Client: This site poses a mixed chemical problem. A target helix offers greasy Leu85, Leu88 and Leu89, with Tyr76 on a neighboring strand, but polar Gln84, acidic Glu92 and His94 lie around them, and a loop exposes backbone at Gln80 and Asp81. A binder has to cover the grease without neglecting the polar rim. The target is 3-deoxy-D-manno-octulosonate 8-phosphate phosphatase from Bacteroidales, possibly one domain of it.

Target sequence: MKKNLPKLVITDIDGVWTDGGMYYTAEGDVMKKFSVRDGWGVAMLRKHGVDTVIMTGENTEIVKQRARKLRIGRCYIGVQDKLQLAKLLCGELHISLQDIAFIGDDINDLPLLRTVGFSAAPADASDYIQKEVSYVTNRQGGRGAFREFVEKILYDCGLLHSTVESLLPQ

The binder is an 84-residue helical minibinder.

Starting binder sequence: SSREEIRRVRRMIRRELARARRILSSSSSSSSSSIRSLSRSLRALARLLIRLYILDSSEEFYRLRREFEELKREVEELERRARR

Here is the predicted structure of the unmutated complex.
């Protein structure tokens, strides 16, 4: 009945941690809007020794800055083949793709979404993507979809309540 | 420079592949110490390939990745035989 906790969580950024909006000037990518709710998702996983890994196709320093604030050690930008990178991570960490939970929202995520042990997509991902995943969040990208994904993982393991209580201030 | 770091990482991968291949071809390859050494080599190769992928996803990367995948299959087969 209870599921095992994944050994690694991988997440896309655009369309998952953001609403997918791209804010450009003639000088390029200038900002992204993140939800504070998602930062708590990273903290919840950390309580259990589960690392969060960012993989984004976009080559932008903005994502690295957000990762740094959340103390995420593995943030990969400009990634063209997320499945290939995940396989290499599995080799480094001595885990399998079945030990990974992954949330993504679009076509470049499909190879990885189809192969991990637990996959999710936000409420506003296309129907084509949503039909390929284990779980579709009720929240949209940029509005807590990543947080909900983490809470679903912890709920399925019977850990959600105790995890939330462990994060309360002393 | 980026180009110099790419060349350095490629050399490290090739050196580690050669080292692992020598262990596989030895008469004691199924010993527990050889298997531990091969496991360490596979982990090191995976780390180096991640770094090379980020720096340079050229044909050379995909060639080295294919060599790594072949090595990994051979080590897995060796481990299966050693358990029997």

What does it place on the site, and how far can we trust the answers?

Consultant: Binder helix 2 supplies most of the modelled interface. Ile50 reaches Tyr76 and the three leucines, Leu49 meets Leu88, Arg47 lies against Glu92, and Tyr53 hydrogen-bonds to the loop backbone. From helix 3, Phe61 and Arg65 meet Gln84. As for trust, the structures and binding effects here are a prediction model's plausible estimates; nobody has measured them.

Client: Take I23V, I54M and D56G together. Residue 23 is in helix 1, 54 is near the end of helix 2, and 56 is in the loop that follows. What happens?

Consultant: The variant outperforms the starting design in silico by a wide margin, so all three substitutions enter the parent sequence. Of the three, only residue 54 touches the target: Ile54 lies against Tyr76, and so does Met54. Positions 23 and 56 have no steady target contact before or after. The contacts therefore don't explain the gain, and nothing here separates the three contributions.

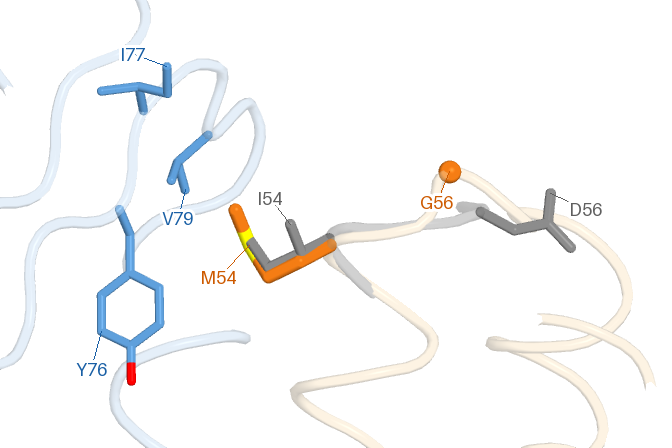
I54M and D56G beside target residues Tyr76, Ile77 and Val79, with old side chains in gray, new ones in orange and the target in blue. These views use one predicted model apiece and draw its polar contacts as dashes; the text follows the consensus of the predictions, so the two can differ.

Client: Next, R47M with F61Y. One swaps a charged side chain for a greasy one on helix 2; the other adds a hydroxyl to an aromatic ring on helix 3.

Consultant: The predicted effect is strongly negative, and the parent sequence stays as it was. In the parent, Arg47 rests against the target's Glu92, while Phe61 covers Gln84 and Leu88. The model finds no placement of the variant that it trusts, so there are no new contacts to compare. Losing a positive charge opposite acidic Glu92 may contribute, but the pair can't be untangled.

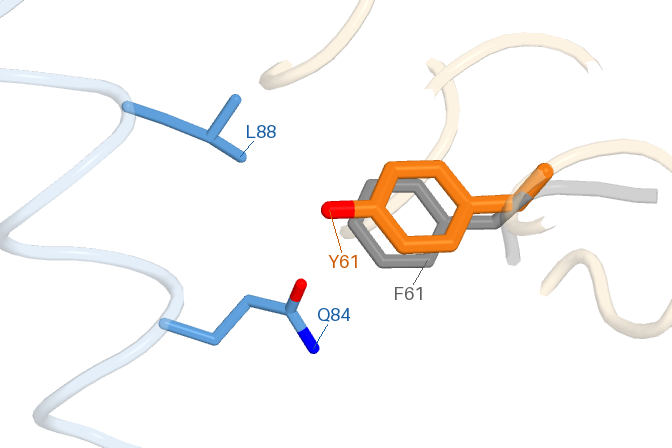
F61Y beside target residues Gln84 and Leu88.

Client: What about R43M alone? Residue 43 sits on helix 2, toward the target's His94.

Consultant: Predicted affinity rises, and R43M joins the parent sequence. Arg43 makes only glancing contact with Gly91, Glu92 and His94; Met43 settles firmly against Glu92 and His94. It is the only substitution, so the credit is its own. Arginine's charge could in principle suit Glu92, so the likely inference is that methionine's flexible, greasy contact is worth more at this spot.

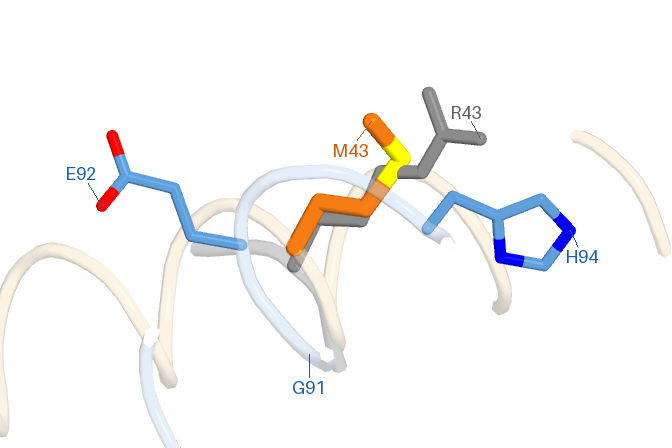
R43M beside target residues Gly91, Glu92 and His94.

Client: Now R47Q and I50F, both on helix 2. Glutamine keeps some polarity at 47, and phenylalanine puts a ring at 50.

Consultant: This variant underperforms the parent sequence badly in silico, and neither substitution is kept. Arg47 had been against Glu92, and Ile50 had been touching Tyr76, Leu85, Leu88, Leu89 and Glu92. Again the model offers no reliable pose. Glutamine is polar but uncharged, so it can't replace arginine's attraction to Glu92; that may be part of the loss, though I50F could be responsible instead.

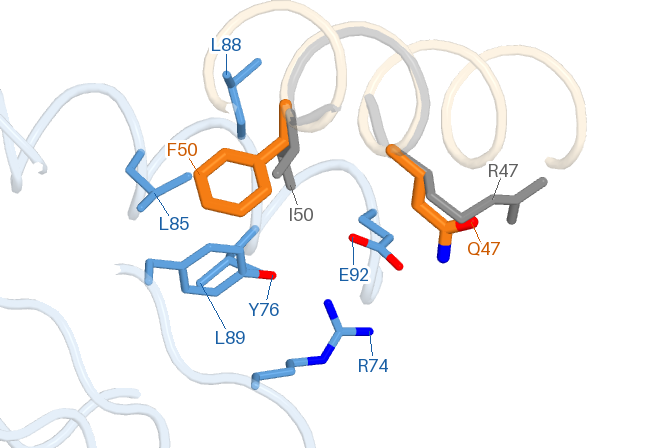
R47Q and I50F, laid onto the earlier design's pose, beside target residues Arg74, Tyr76, Leu85, Leu88, Leu89 and Glu92.

Client: Then S39T with I50Y. Residue 39 is near the start of helix 2, and 50 is the isoleucine at the center of the greasy patch.

Consultant: Predicted affinity falls sharply, so the parent keeps Ser39 and Ile50. Ser39 only grazes His94, whereas Ile50 has broad contact with Tyr76, the three leucines and Glu92. With both residues changed, the model no longer commits to a binding pose. The more heavily engaged position, 50, is the likelier source, perhaps because tyrosine's shape differs so much from isoleucine's, but this variant doesn't isolate it.

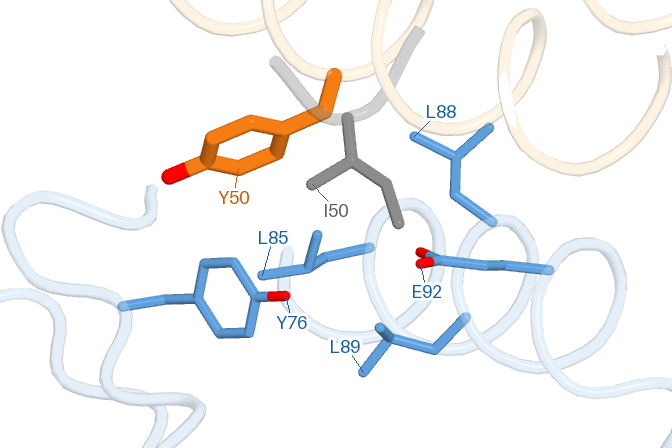
I50Y beside target residues Tyr76, Leu85, Leu88, Leu89 and Glu92.

Client: On helix 3, consider R65H with F68Y. Arg65 hydrogen-bonds to the target's Gln84, and Phe68 has no steady contact with the target.

Consultant: The predicted effect is positive, and both substitutions are carried forward. His65 keeps the hydrogen bond to Gln84 but loses some of arginine's packing there. Tyr68 picks up a light touch on Leu88 and Gly91. One reading is that a smaller polar side chain is enough for Gln84, while the tyrosine adds a little contact. The two changes arrive together, so neither can claim the gain.

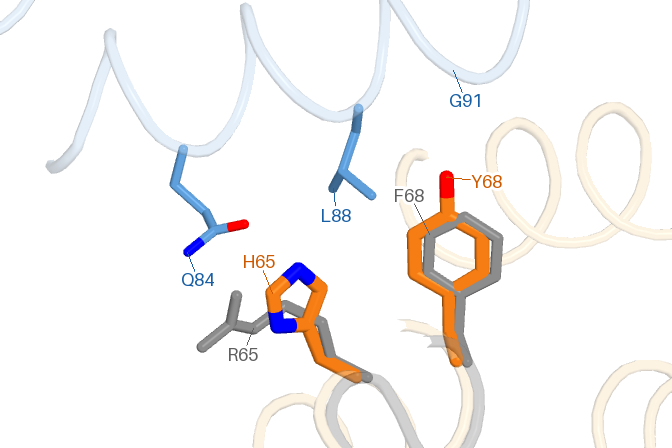
R65H and F68Y beside target residues Gln84, Leu88 and Gly91.

Client: With Tyr68 now in the parent, what do F61Y and Y68N do together?

Consultant: The variant falls far below the parent sequence in silico and is set aside. Tyr61 still covers Gln84 and Leu88, and even gains a hydrogen bond to Gln84. Asn68, however, loses the light contact with Leu88 and Gly91, and Met43 no longer reaches His94. The extra hydrogen bond evidently doesn't make up for the rest in the model. Which substitution does the damage remains open.

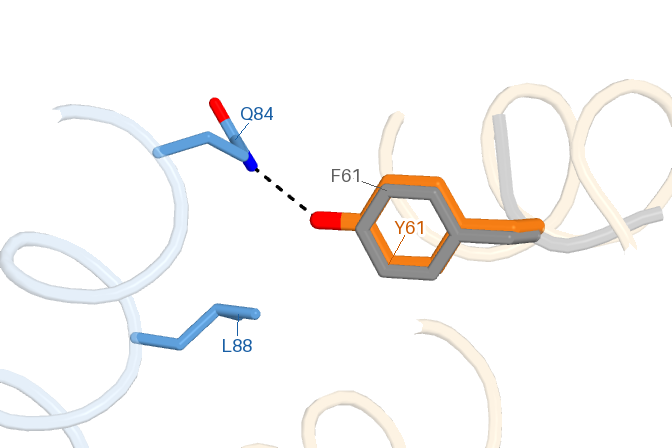
F61Y beside target residues Gln84 and Leu88.

Client: I50L looks like a gentle test: the same atoms, greasy as before, only branched differently.

Consultant: Gentle on paper, yet predicted affinity drops steeply, and Ile50 stays. Leu50 still meets Tyr76 and all three target leucines, and adds Glu92. Around it, Tyr53 trades its hydrogen bond to Asp81's backbone for one to Gly78's, Met43 loses Glu92, and Met54 loses Val79. Since size and greasiness are unchanged, the side chain's shape is the probable issue. This variant isolates position 50, though the contact list alone doesn't account for so large a fall.

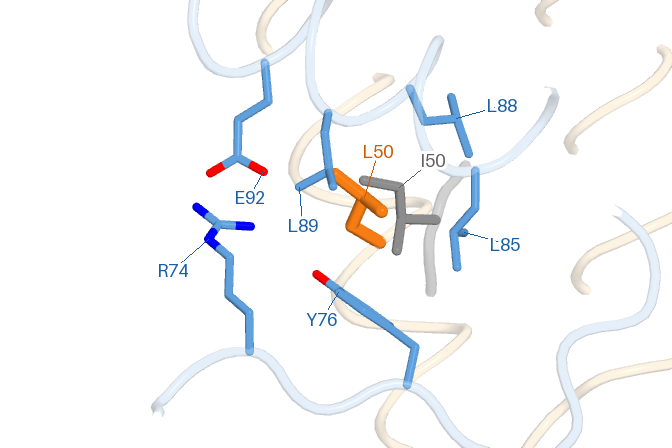
I50L beside target residues Arg74, Tyr76, Leu85, Leu88, Leu89 and Glu92.

Client: And S39Q by itself, giving helix 2 a longer polar side chain near His94?

Consultant: Predicted affinity holds level, so the parent sequence is left alone. Ser39 barely brushes the target's His94, and Gln39 has no steady contact at all. Giving up so faint a touch apparently costs nothing in the model.

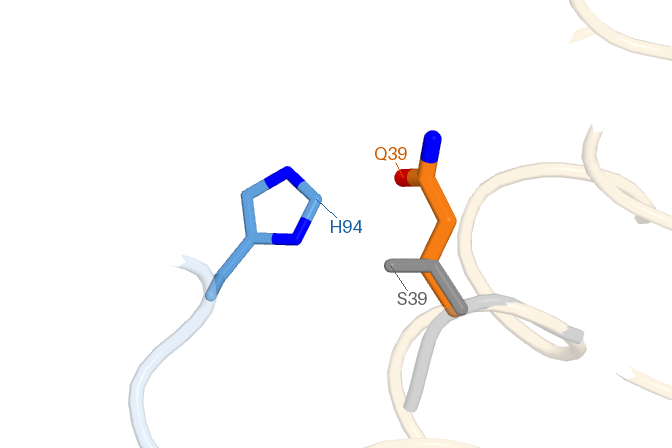
S39Q beside target residue His94.

Client: R84Q changes the binder's final residue, removing a positive charge. Does the model respond?

Consultant: Hardly: the variant performs on a par with the parent sequence in silico, and Arg84 is retained. Neither arginine nor glutamine has a steady target contact there, which fits the flat result.

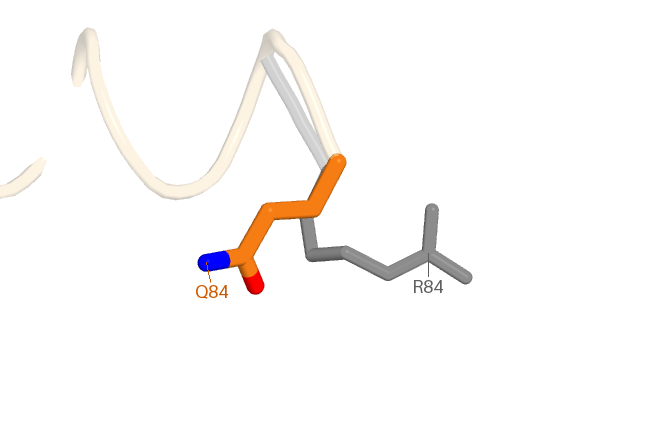
R84Q at the end of the binder, with no target residue close enough to be drawn.

Client: Suppose S39Q is combined with Y62N, which puts a small polar side chain in place of an aromatic one on helix 3.

Consultant: The predicted effect is neutral, and the parent sequence doesn't change. Gln39 again gives up Ser39's faint touch on His94, and residue 62 has no steady target contact as either tyrosine or asparagine. Met54 also loses its contact with Val79, without any visible penalty to the overall prediction.

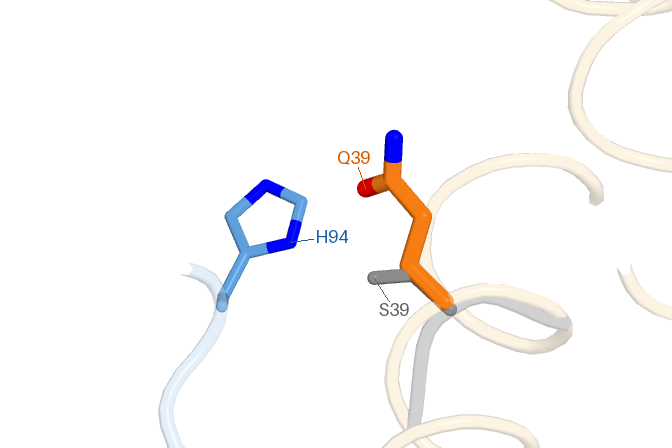
S39Q beside target residue His94.

Client: What of S28G, in the serine-rich loop between helices 1 and 2?

Consultant: It neither outperforms nor underperforms the parent in silico, so Ser28 remains. The loop has no steady contact with the target here, before or after. Glycine is more flexible than serine, but the prediction registers no consequence for binding.

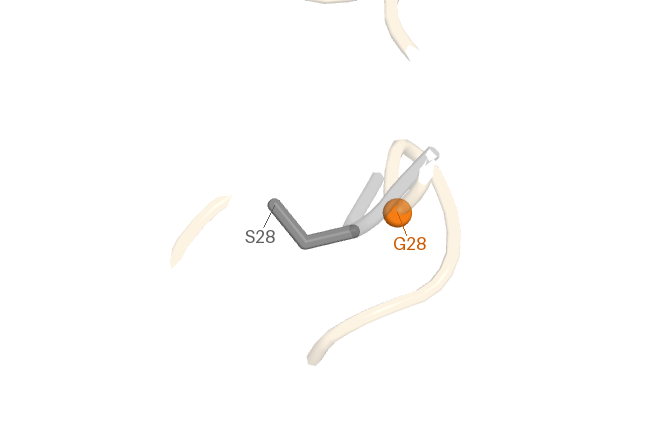
S28G in the binder's loop, with no target residue close enough to be drawn.

Client: Back on helix 2, try R47L with L49M: a greasy residue in place of the charge, and a more flexible one in place of Leu49.

Consultant: The predicted effect is severely negative, and both original residues stay. Arg47 sits against Glu92 and Leu49 against Leu88; for the variant, the model gives no pose worth reading. Leucine can't offer arginine's charge to Glu92, which is a reasonable partial explanation. The contribution of L49M is unknown, because it is never separated from R47L.

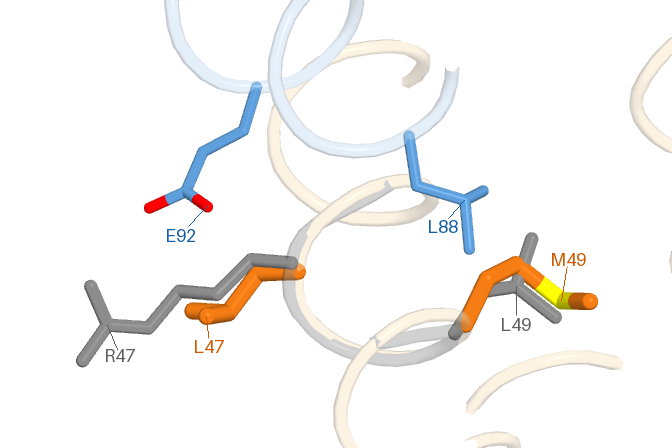
R47L and L49M beside target residues Leu88 and Glu92.

Client: How about M43Y with F61V? That puts an aromatic ring on helix 2 and takes one away from helix 3.

Consultant: In silico this underperforms by a large margin, and the parent sequence stands. Tyr43 keeps Glu92 but loses His94. Val61 is reduced to a faint touch on Gln84 and no longer reaches Leu88. Tyr53 gains contacts with Val79 and Gln84, while Met54 loses Val79. Valine is much smaller than phenylalanine, so lost coverage at 61 is a plausible factor, but M43Y could matter as well.

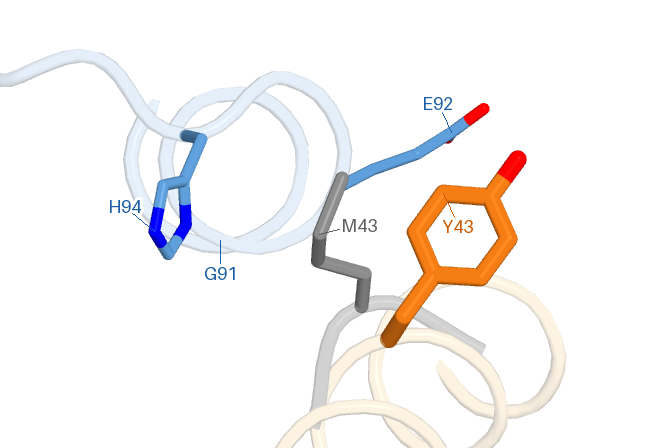
M43Y beside target residues Gly91, Glu92 and His94.

Client: S39H and A46G together, then. Ala46 faces the target's Gly91 and Glu92 from the middle of helix 2.

Consultant: Predicted affinity falls a long way, so neither substitution is adopted. His39 touches His94 as faintly as Ser39 did. Gly46 loses Gly91 and keeps only weak contact with Leu88 and Glu92, and Met43 loses His94. Glycine has no side chain to fill the space alanine occupied, which may explain much of the drop, though S39H isn't excluded.

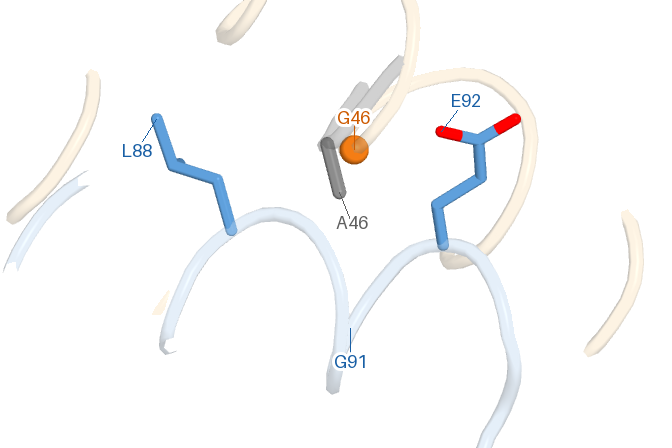
A46G beside target residues Leu88, Gly91 and Glu92.

Client: Consider three at once: S33A, S39Q and R84Q.

Consultant: Predicted affinity is essentially unchanged, and the parent sequence is kept. Residues 33 and 84 have no steady target contact in either form, and Gln39 merely loses the faint touch on His94. With so little of the interface involved, a level result is unsurprising.

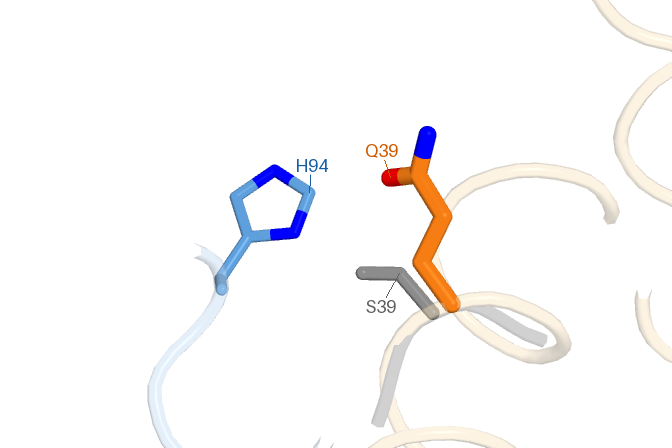
S39Q beside target residue His94.

Client: And S28G, R51I and Y62N as a set? R51I exchanges a charge for a greasy side chain on helix 2.

Consultant: The variant matches the parent in silico, so nothing is carried forward. None of the three positions has a steady target contact before or after. Even the loss of arginine's charge at 51 leaves the prediction where it was, consistent with a residue away from the interface.

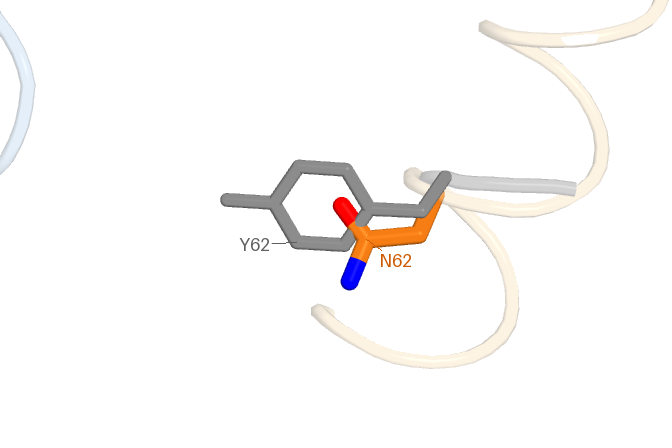
Y62N on binder helix 3, with no target residue close enough to be drawn.

Client: Which sequence stands as the overall best?

Consultant: The one carrying I23V, I54M, D56G, R43M, R65H and F68Y. It is predicted to be far better than the starting design, with a confidently modelled interface.

Final binder sequence: SSREEIRRVRRMIRRELARARRVLSSSSSSSSSSIRSLSRSLMALARLLIRLYMLGSSEEFYRLHREYEELKREVEELERRARR

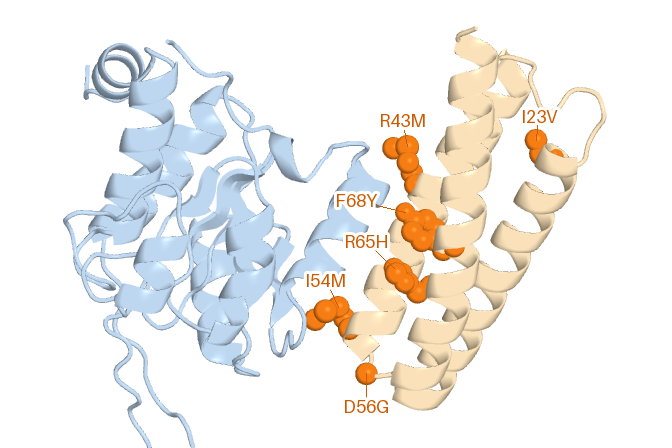
The whole final complex, with the target in pale blue, the binder in pale orange and the side chains that differ from the start as orange spheres.

Client: So what does this target want from a binder?

Consultant: The predictions favor a helix with isoleucine at 50 over Tyr76 and the three leucines. That is the firmest lesson, since even leucine alone fares far worse, and the phenylalanine and tyrosine variants fail too. Methionine at 43, against Glu92 and His94, is also supported by a substitution tested alone.

Other lessons are less certain. Arginine at 47 suits acidic Glu92, and every variant replacing it falls sharply, but always with a second change. Phenylalanine at 61 covers Gln84 and Leu88; variants with tyrosine or valine there do badly, again in company. Small alanine at 46 looks preferable to glycine, and leucine at 49 is best left in place, with the same caution. Tyr53, bonded to Asp81's backbone, is never varied, so its importance is only inferred. Met54, His65 and Tyr68 belong to winning combinations, their separate shares unknown.

The predictions advise against reshaping residue 50, removing the charge at 47, or trading Phe61's greasy coverage for one more hydrogen bond. Positions 28, 33, 39, 51, 62 and 84 tolerate the neutral changes described, so they offer freedom but little predicted gain.